Designing a minibinder against a bacterial DUF1844 domain

An aspartate, flanked by leucine and valine, sits on a helix in the binding site of this bacterial DUF1844 domain-containing protein. Around it, greasy patches alternate with more acidic side chains.

Target: MEKEEQGQALDVFEHAAQSLDVWAAIAWSKLGLSPDIMDGTIGMDLAQAKAAIDIAAAFAGVLETHLDADDRRRVQGLVRDLRINFVQKSTEGT

Starting binder, 92 residues: SRPEKLFEETLKRLKENPEYREYVPAFILPFRFVMIVLNGEYEKTTFSPKMAAKLAKLALRQLAQILRMLGMPTDELKEMYEEVKRLEEEAN

Here is the predicted structure of the unmutated complex.
């Protein structure tokens, strides 16, 4: 860890993948489908959910040609699932 | 467990100091991801086990910086890092 940690330059695509995972987790929580990271409560905020999903999708777009086929499919599926749930939650409230 | 004790101690130090309180999300999220990988709970992550292990190594590098900022030893993170390396090789 010491040499690898200090001697390696930042890999933009690894960091983007990590960030995608974070934004997806935030999106799930704002859809009311997982606990909030800060206070552990379950609540729904669709404006926040939409923003988080749009951010995750943007990261997925950047990653598209930098992931192997398996991880690309997994990431595409994640974004699709988030969007489906957003629409479902939005129509339940409307 | 030792990783759970490290998590609680570090979180407490971050929350106790108003200067560091804003770093709480930057600690919690990477640490939880590392624990998902160490516990083999890959259904909780989008990525394949190979990619998840790679990202857990990145997370551990970031966590080490937070511990250093707090003046805490990083020995336990080094042990976790070596375990993730072994898991990465297994996912090969």
């Amino acid at each position: 860890m010491e040499k690898e940690e200090q001697g390696q330059a930042l890999d933009v695509f690894e960091h983007a993948a990590q960030s995608l995972d974070v934004w997806a987790a935030i999106a799930w929580s704002k859809l009311g489908l997982s606990p909030d990271i800060m206070d552990g409560t379950i609540g729904m905020d669709l404006a926040q959910a939409k923003a988080a999903i749009d951010i995750a999708a943007a990261f997925a777009g950047v990653l598209e040609t930098h992931l192997d086929a398996d991880d690309r499919r997994r990431v595409q599926g994640l974004v699709r699932d988030l969007r489906i749930n957003f629409v479902q939650k939005s129509t339940e409230g409307t | 467990s030792r990783p759970e004790k490290l998590f609680e101690e570090t979180l407490k130090r971050l929350k106790e100091n108003p200067e560091y309180r804003e770093y709480v999300p930057a600690f919690i999220l990477p640490f939880r991801f590392v624990m998902i990988v160490l516990n083999g709970e890959y259904e909780k992550t989008t990525f394949s086990p190979k990619m998840a292990a790679k990202l857990a190594k990145l997370a551990l590098r970031q966590l080490a910086q937070i511990l250093r900022m707090l003046g805490m030893p990083t020995d336990e993170l080094k042990e976790m890092y070596e375990e993730v390396k072994r898991l990465e090789e297994e996912a090969n």

That aspartate is the target's D21. Every structure and binding outcome here is a computer prediction, not a measurement. Substitutions are always in the binder, and each variant is compared with the working design, the best so far.

1. Problem: Is the binder improved by L to F at position 29? L29, in helix 2, rests against the target's V22 and I37. Solution: It appears so; predicted binding improves, and this becomes the working design. F29 keeps those partners and also reaches I26, so the larger ring probably fills this hydrophobic patch better.

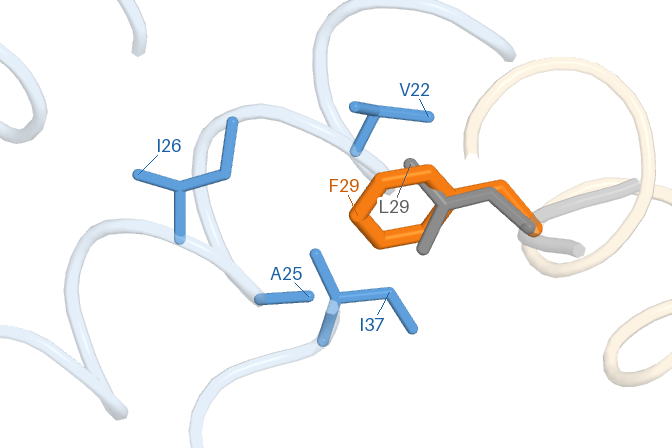
L to F at position 29 near target V22, I26 and I37, with the old side chain gray, the new one orange and target residues blue. The close-ups each come from a single predicted structure, whose polar contacts are dashed; the text follows the consensus of the predictions, so the two can differ.

2. Problem: Does the variant with F to R at position 47 hold the target more tightly? F47, in a loop, lies against the target's A17 and V75. Solution: Seemingly not; its predicted grip loosens sharply, and it is dropped. No reliable binding arrangement emerges. A charged side chain is probably costly to bury between these nonpolar residues.

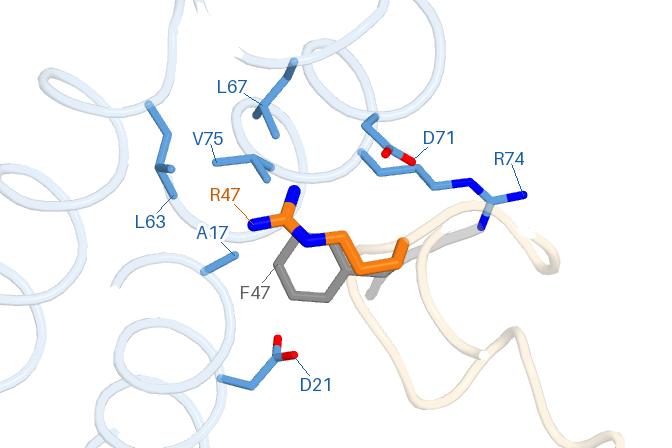
F to R at position 47, with target A17, D21, D71 and V75.

3. Problem: Do L to R at position 55 and K to S at position 78 impair binding? L55, in helix 3, contacts the target's E14 and A17; K78, in helix 4, grazes M1. Solution: Yes, predicted binding is impaired, and neither is kept. R55 leaves E14 and forms a salt bridge with D21, while S78 only brushes M1 and E2. The new bridge may not repay the loss of leucine's packing, though either substitution could be responsible.

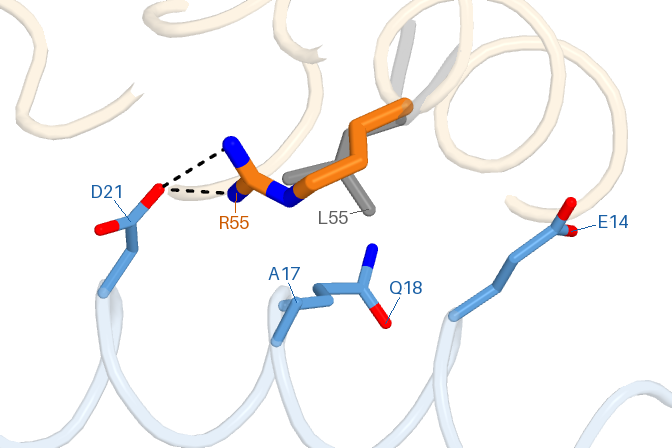
L to R at position 55, with target E14, A17, Q18 and D21.

4. Problem: Is the binder improved by T to E at position 46? This loop threonine makes a backbone hydrogen bond to the target's R74 and nestles against R74, V75 and L78. Solution: It appears not; predicted binding worsens, so T46 stays. E46 retains only L78 and forms no salt bridge with R74. Compact threonine probably fits better, and new polar contacts elsewhere do not compensate.

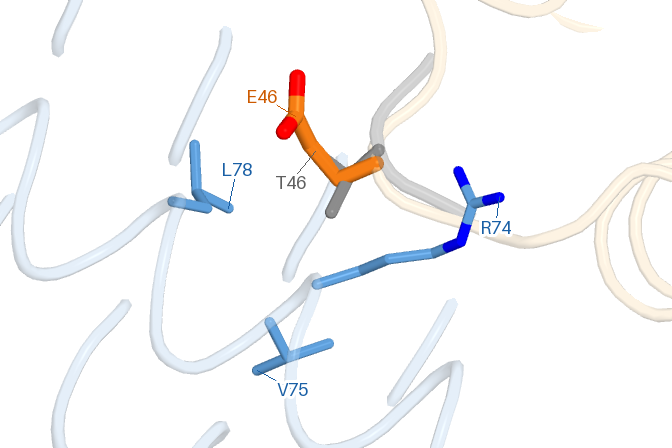
T to E at position 46, with target R74, V75 and L78.

5. Problem: Does the variant with Y to W at position 81 hold on more tightly? Y81, in helix 4, leans on the target's M1. Solution: Seemingly not; its predicted grip stays similar, so Y81 remains. W81 touches E4 as well, but extra contact near a possibly mobile chain end may be worth little.

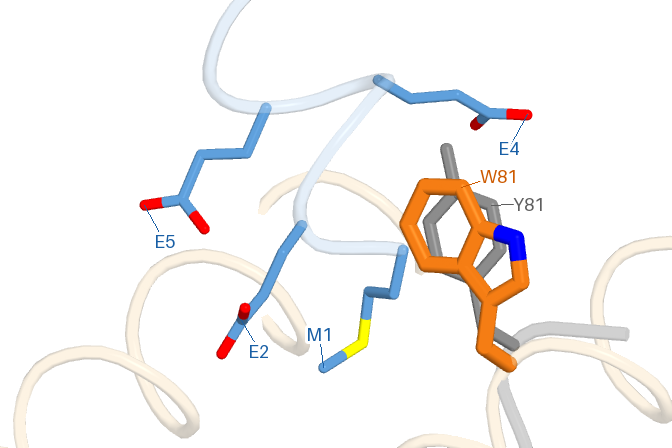
Y to W at position 81, with target M1, E2, E4 and E5.

6. Problem: Do F to E at position 29 and K to R at position 78 impair binding? F29 covers the target's V22, I26 and I37, while K78 skims M1. Solution: Yes, binding is predicted to suffer, and both are discarded. R78 gains a salt bridge with E2, but E29 loses I26 and binder I28 leaves I37. A charge on the hydrophobic patch is the likelier cause, although the pairing prevents certainty.

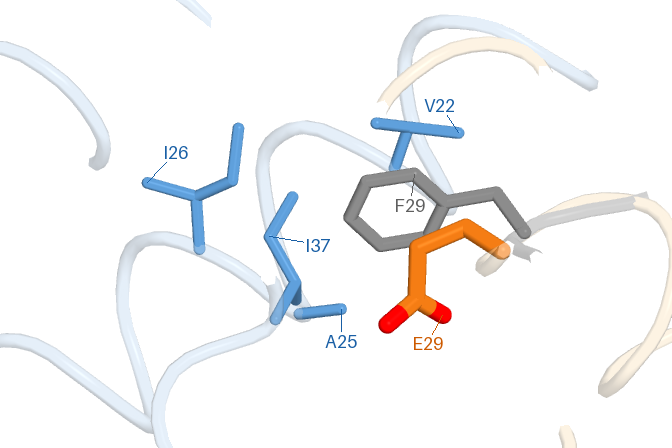
F to E at position 29, with target V22, I26 and I37.

7. Problem: Is the binder improved by K to E at position 54? K54, in helix 3, forms a salt bridge with the target's E14. Solution: It appears not; computed binding worsens, and K54 stays. E54 puts a negative charge beside E14, probably turning attraction into repulsion.

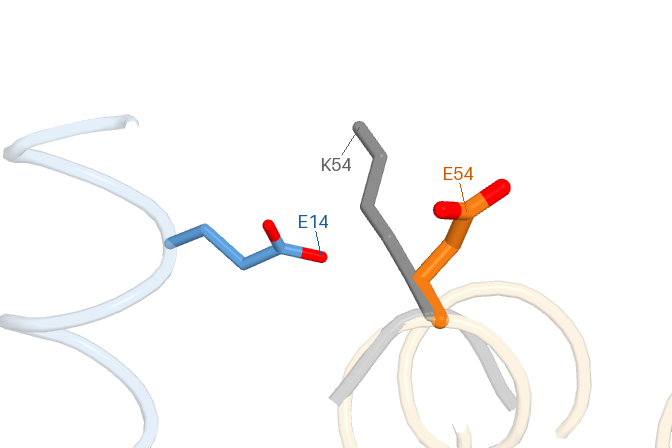
K to E at position 54, with target E14.

8. Problem: Does the variant with Q to R at position 62 and A to W at position 64 hold on more tightly? In helix 3, Q62 hydrogen-bonds to the target's Q18 and A64 touches M1. Solution: Seemingly not; its modelled grip stays similar, and neither is adopted. R62 just reaches H15, and W64 finds no lasting partner. A new backbone hydrogen bond from binder L55 to Q18 may offset the losses.

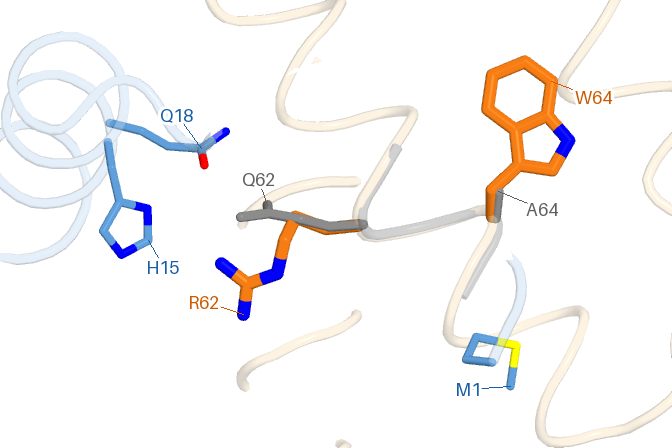
Q to R at position 62 and A to W at position 64, with target M1, H15 and Q18.

9. Problem: Do F to L at position 29 and A to V at position 59 impair binding? F29 spans the target's V22, I26 and I37; A59, in helix 3, lightly touches Q18. Solution: Yes, predicted binding is impaired, so both are set aside. V59 makes fuller contact with Q18, while L29 trades I26 for A25. Variant 1 suggests that losing the ring explains at least part of the decline.

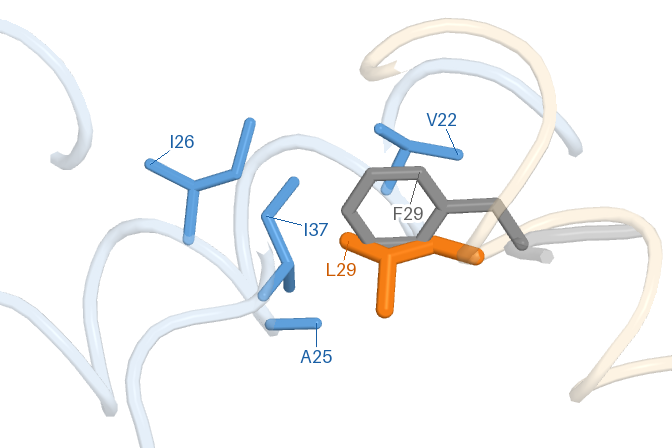
F to L at position 29, with target V22, A25, I26 and I37.

10. Problem: Is the binder improved by F to I at position 47 and L to I at position 58? F47 contacts the target's A17 and V75; L58, in helix 3, lies along E14, H15 and Q18. Solution: It appears not; predicted binding worsens greatly, and both are rejected. The complex can no longer be modelled with confidence. Both substitutions preserve hydrophobicity, so shape probably matters at one or both positions.

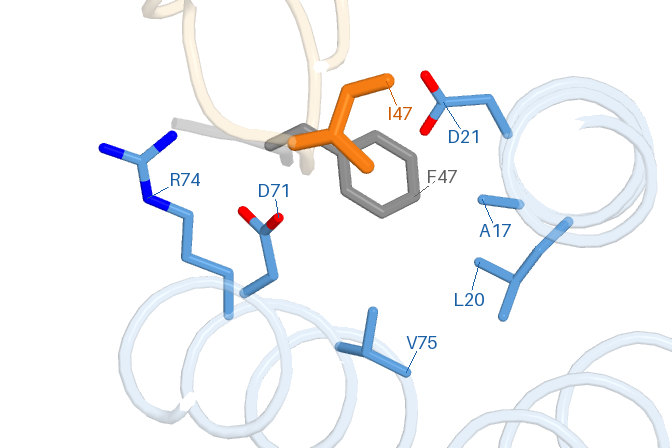
F to I at position 47, with target A17, L20, D21 and V75.

11. Problem: Does the variant with F to D at position 47 and L to Q at position 55 hold on more tightly? F47 sits against the target's A17 and V75, and L55 against E14 and A17. Solution: Seemingly not; its predicted grip is far looser, and it is dropped. The binder finds no dependable placement. Both substitutions remove nonpolar surface, and D47 could be repelled by the target's D21 and D71, but their effects cannot be separated.

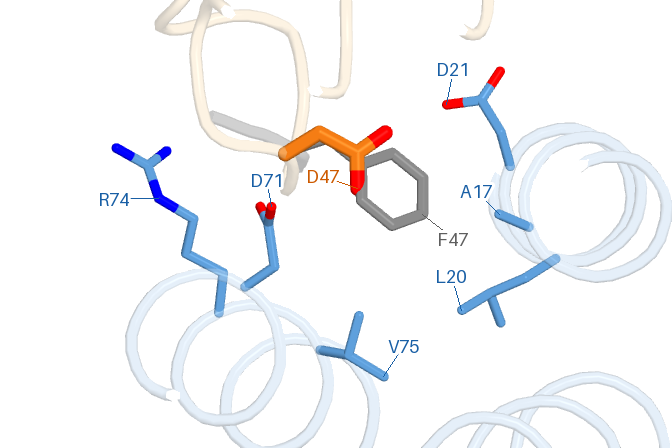
F to D at position 47, overlaid on the working design's pose, with target A17, D21, D71 and V75.

12. Problem: Do F to N at position 33 and K to L at position 78 impair binding? F33, in helix 2, rests on the target's D21, and K78 grazes M1. Solution: No; predicted binding is left intact, but without a gain neither is kept. N33 hydrogen-bonds to Q18 and L78 lies against M1 and E2. The binder's loop gains contact with D21 as helix 3 loses some with E14 and D71, changes that may cancel.

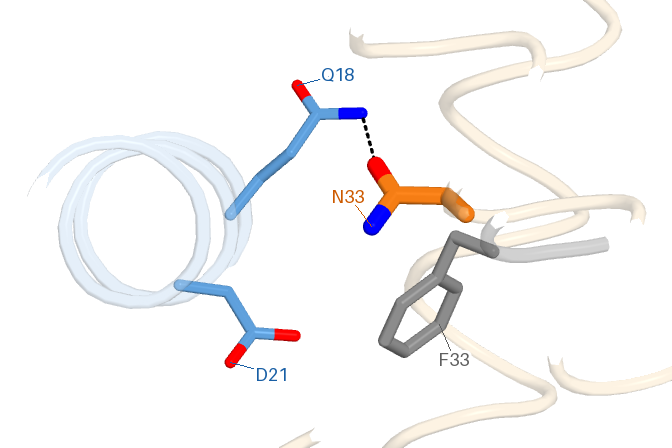
F to N at position 33, with target Q18 and D21.

13. Problem: Is the binder improved by I to K at position 28 and F to M at position 33? In helix 2, I28 touches the target's I37 and F33 touches D21. Solution: It appears so; predicted binding improves, and both enter the working design. K28 still lies against I37 and adds hydrogen bonds to the backbone of I37 and M38, a job suited to lysine's long stem and charged tip. M33 stays on D21, binder R32 forms a salt bridge with it, and F47 extends to the target's L20 and D21. Either substitution may contribute.

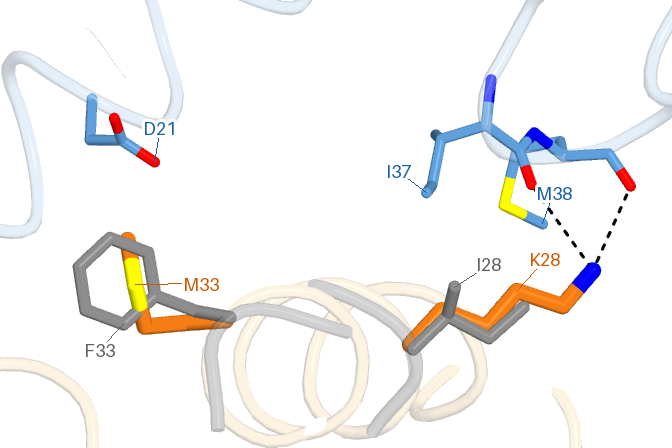
I to K at position 28 and F to M at position 33, with target D21, I37 and M38.

14. Problem: Does the variant with P to K at position 30 and K to Y at position 44 hold on more tightly? Neither P30, in helix 2, nor K44, in a loop, touches the target consistently. Solution: Seemingly yes; its predicted grip tightens, and both are carried forward. K30 only brushes Q18 and Y44 has no regular partner, so their own contacts do not explain the gain. The effect may be indirect: binder T46 gives up its backbone bond to R74 and hydrogen-bonds to D21, while M33 shifts to Q18 and R32 loses its salt bridge.

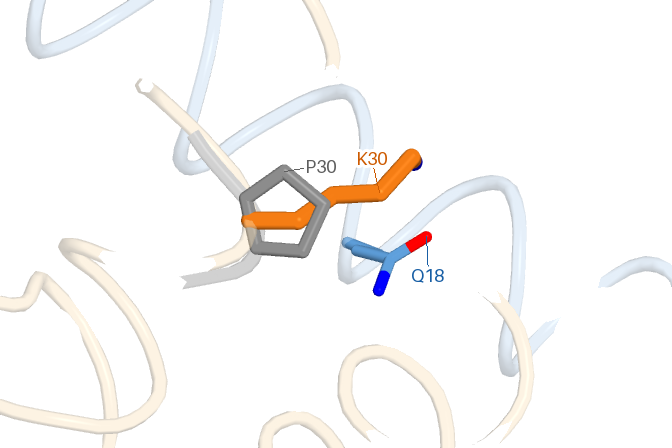
P to K at position 30, with target Q18.

15. Problem: Do K to L at position 54 and K to M at position 78 impair binding? K54 now just skims the target's E14, while K78 touches M1 and forms a salt bridge with E2. Solution: No; modelled binding is left intact, and the working design stands. L54 settles against E14, and M78 keeps M1 without the bridge. These positive charges seem dispensable here, perhaps because exposed salt bridges add little.

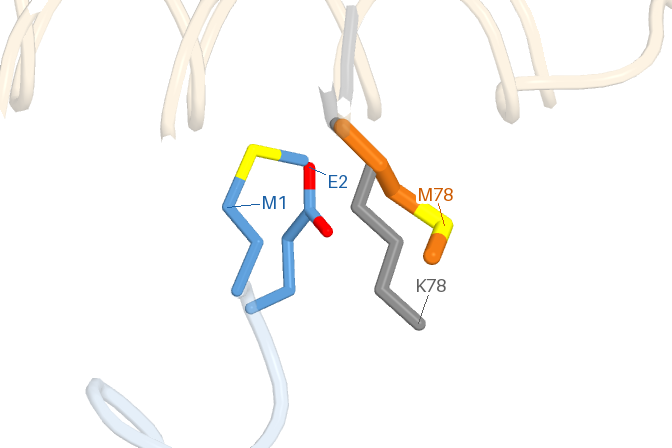
K to M at position 78, with target M1 and E2.

16. Problem: Is the binder improved by S to W at position 48 and Y to L at position 81? S48, in the loop, hydrogen-bonds to the target's D71 through backbone and side chain and touches R74; Y81 contacts M1. Solution: It appears not; predicted binding worsens greatly, and neither is kept. No trustworthy complex emerges. Tryptophan lacks serine's hydroxyl and probably crowds the loop, though a role for L81 cannot be excluded.

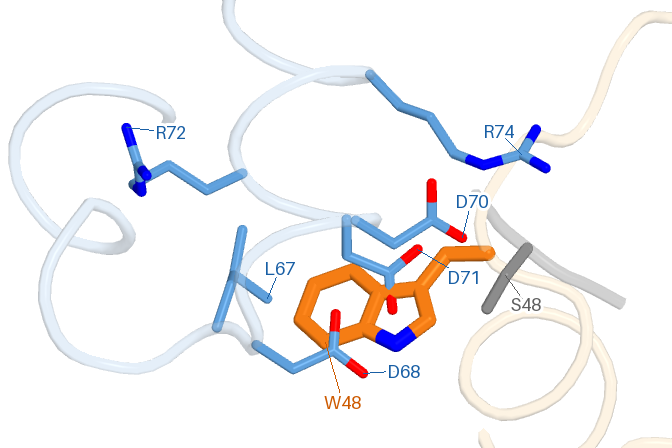
S to W at position 48, overlaid on the working design's pose, with target D70, D71 and R74.

The best design overall is variant 14, with binder residues K28, F29, K30, M33 and Y44 differing from the start. It is predicted to bind far better than the starting design, with a confidently modelled interface.

Final binder: SRPEKLFEETLKRLKENPEYREYVPAFKFKFRMVMIVLNGEYEYTTFSPKMAAKLAKLALRQLAQILRMLGMPTDELKEMYEEVKRLEEEAN

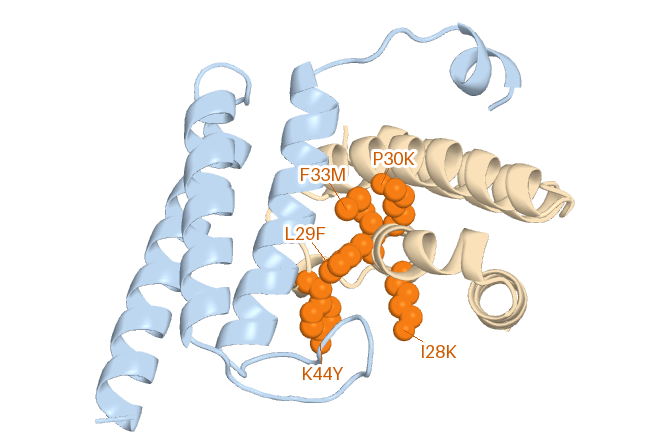
The final complex, with the target pale blue, the binder pale orange and side chains that differ from the start as orange spheres.

What does this target want? The predictions favor phenylalanine at binder position 47, against the target's A17, L67 and V75, and another at 29, over V22, I26 and I37. They favor small hydroxyl side chains in the binder's loop, with T45 and T46 bonding to D21 and S48 to D71. Leucines at 55 and 58 suit the target's helix from E14 to Q18, and lysine at 28 suits the backbone of I37 and M38, though these were tested only in paired substitutions. Binder positions 33, 62, 64 and 78 look more forgiving. The predictions argue against charge at 29 or 47, glutamate at 46 or 54, bulk at 48, and giving up hydrophobic packing for a salt bridge.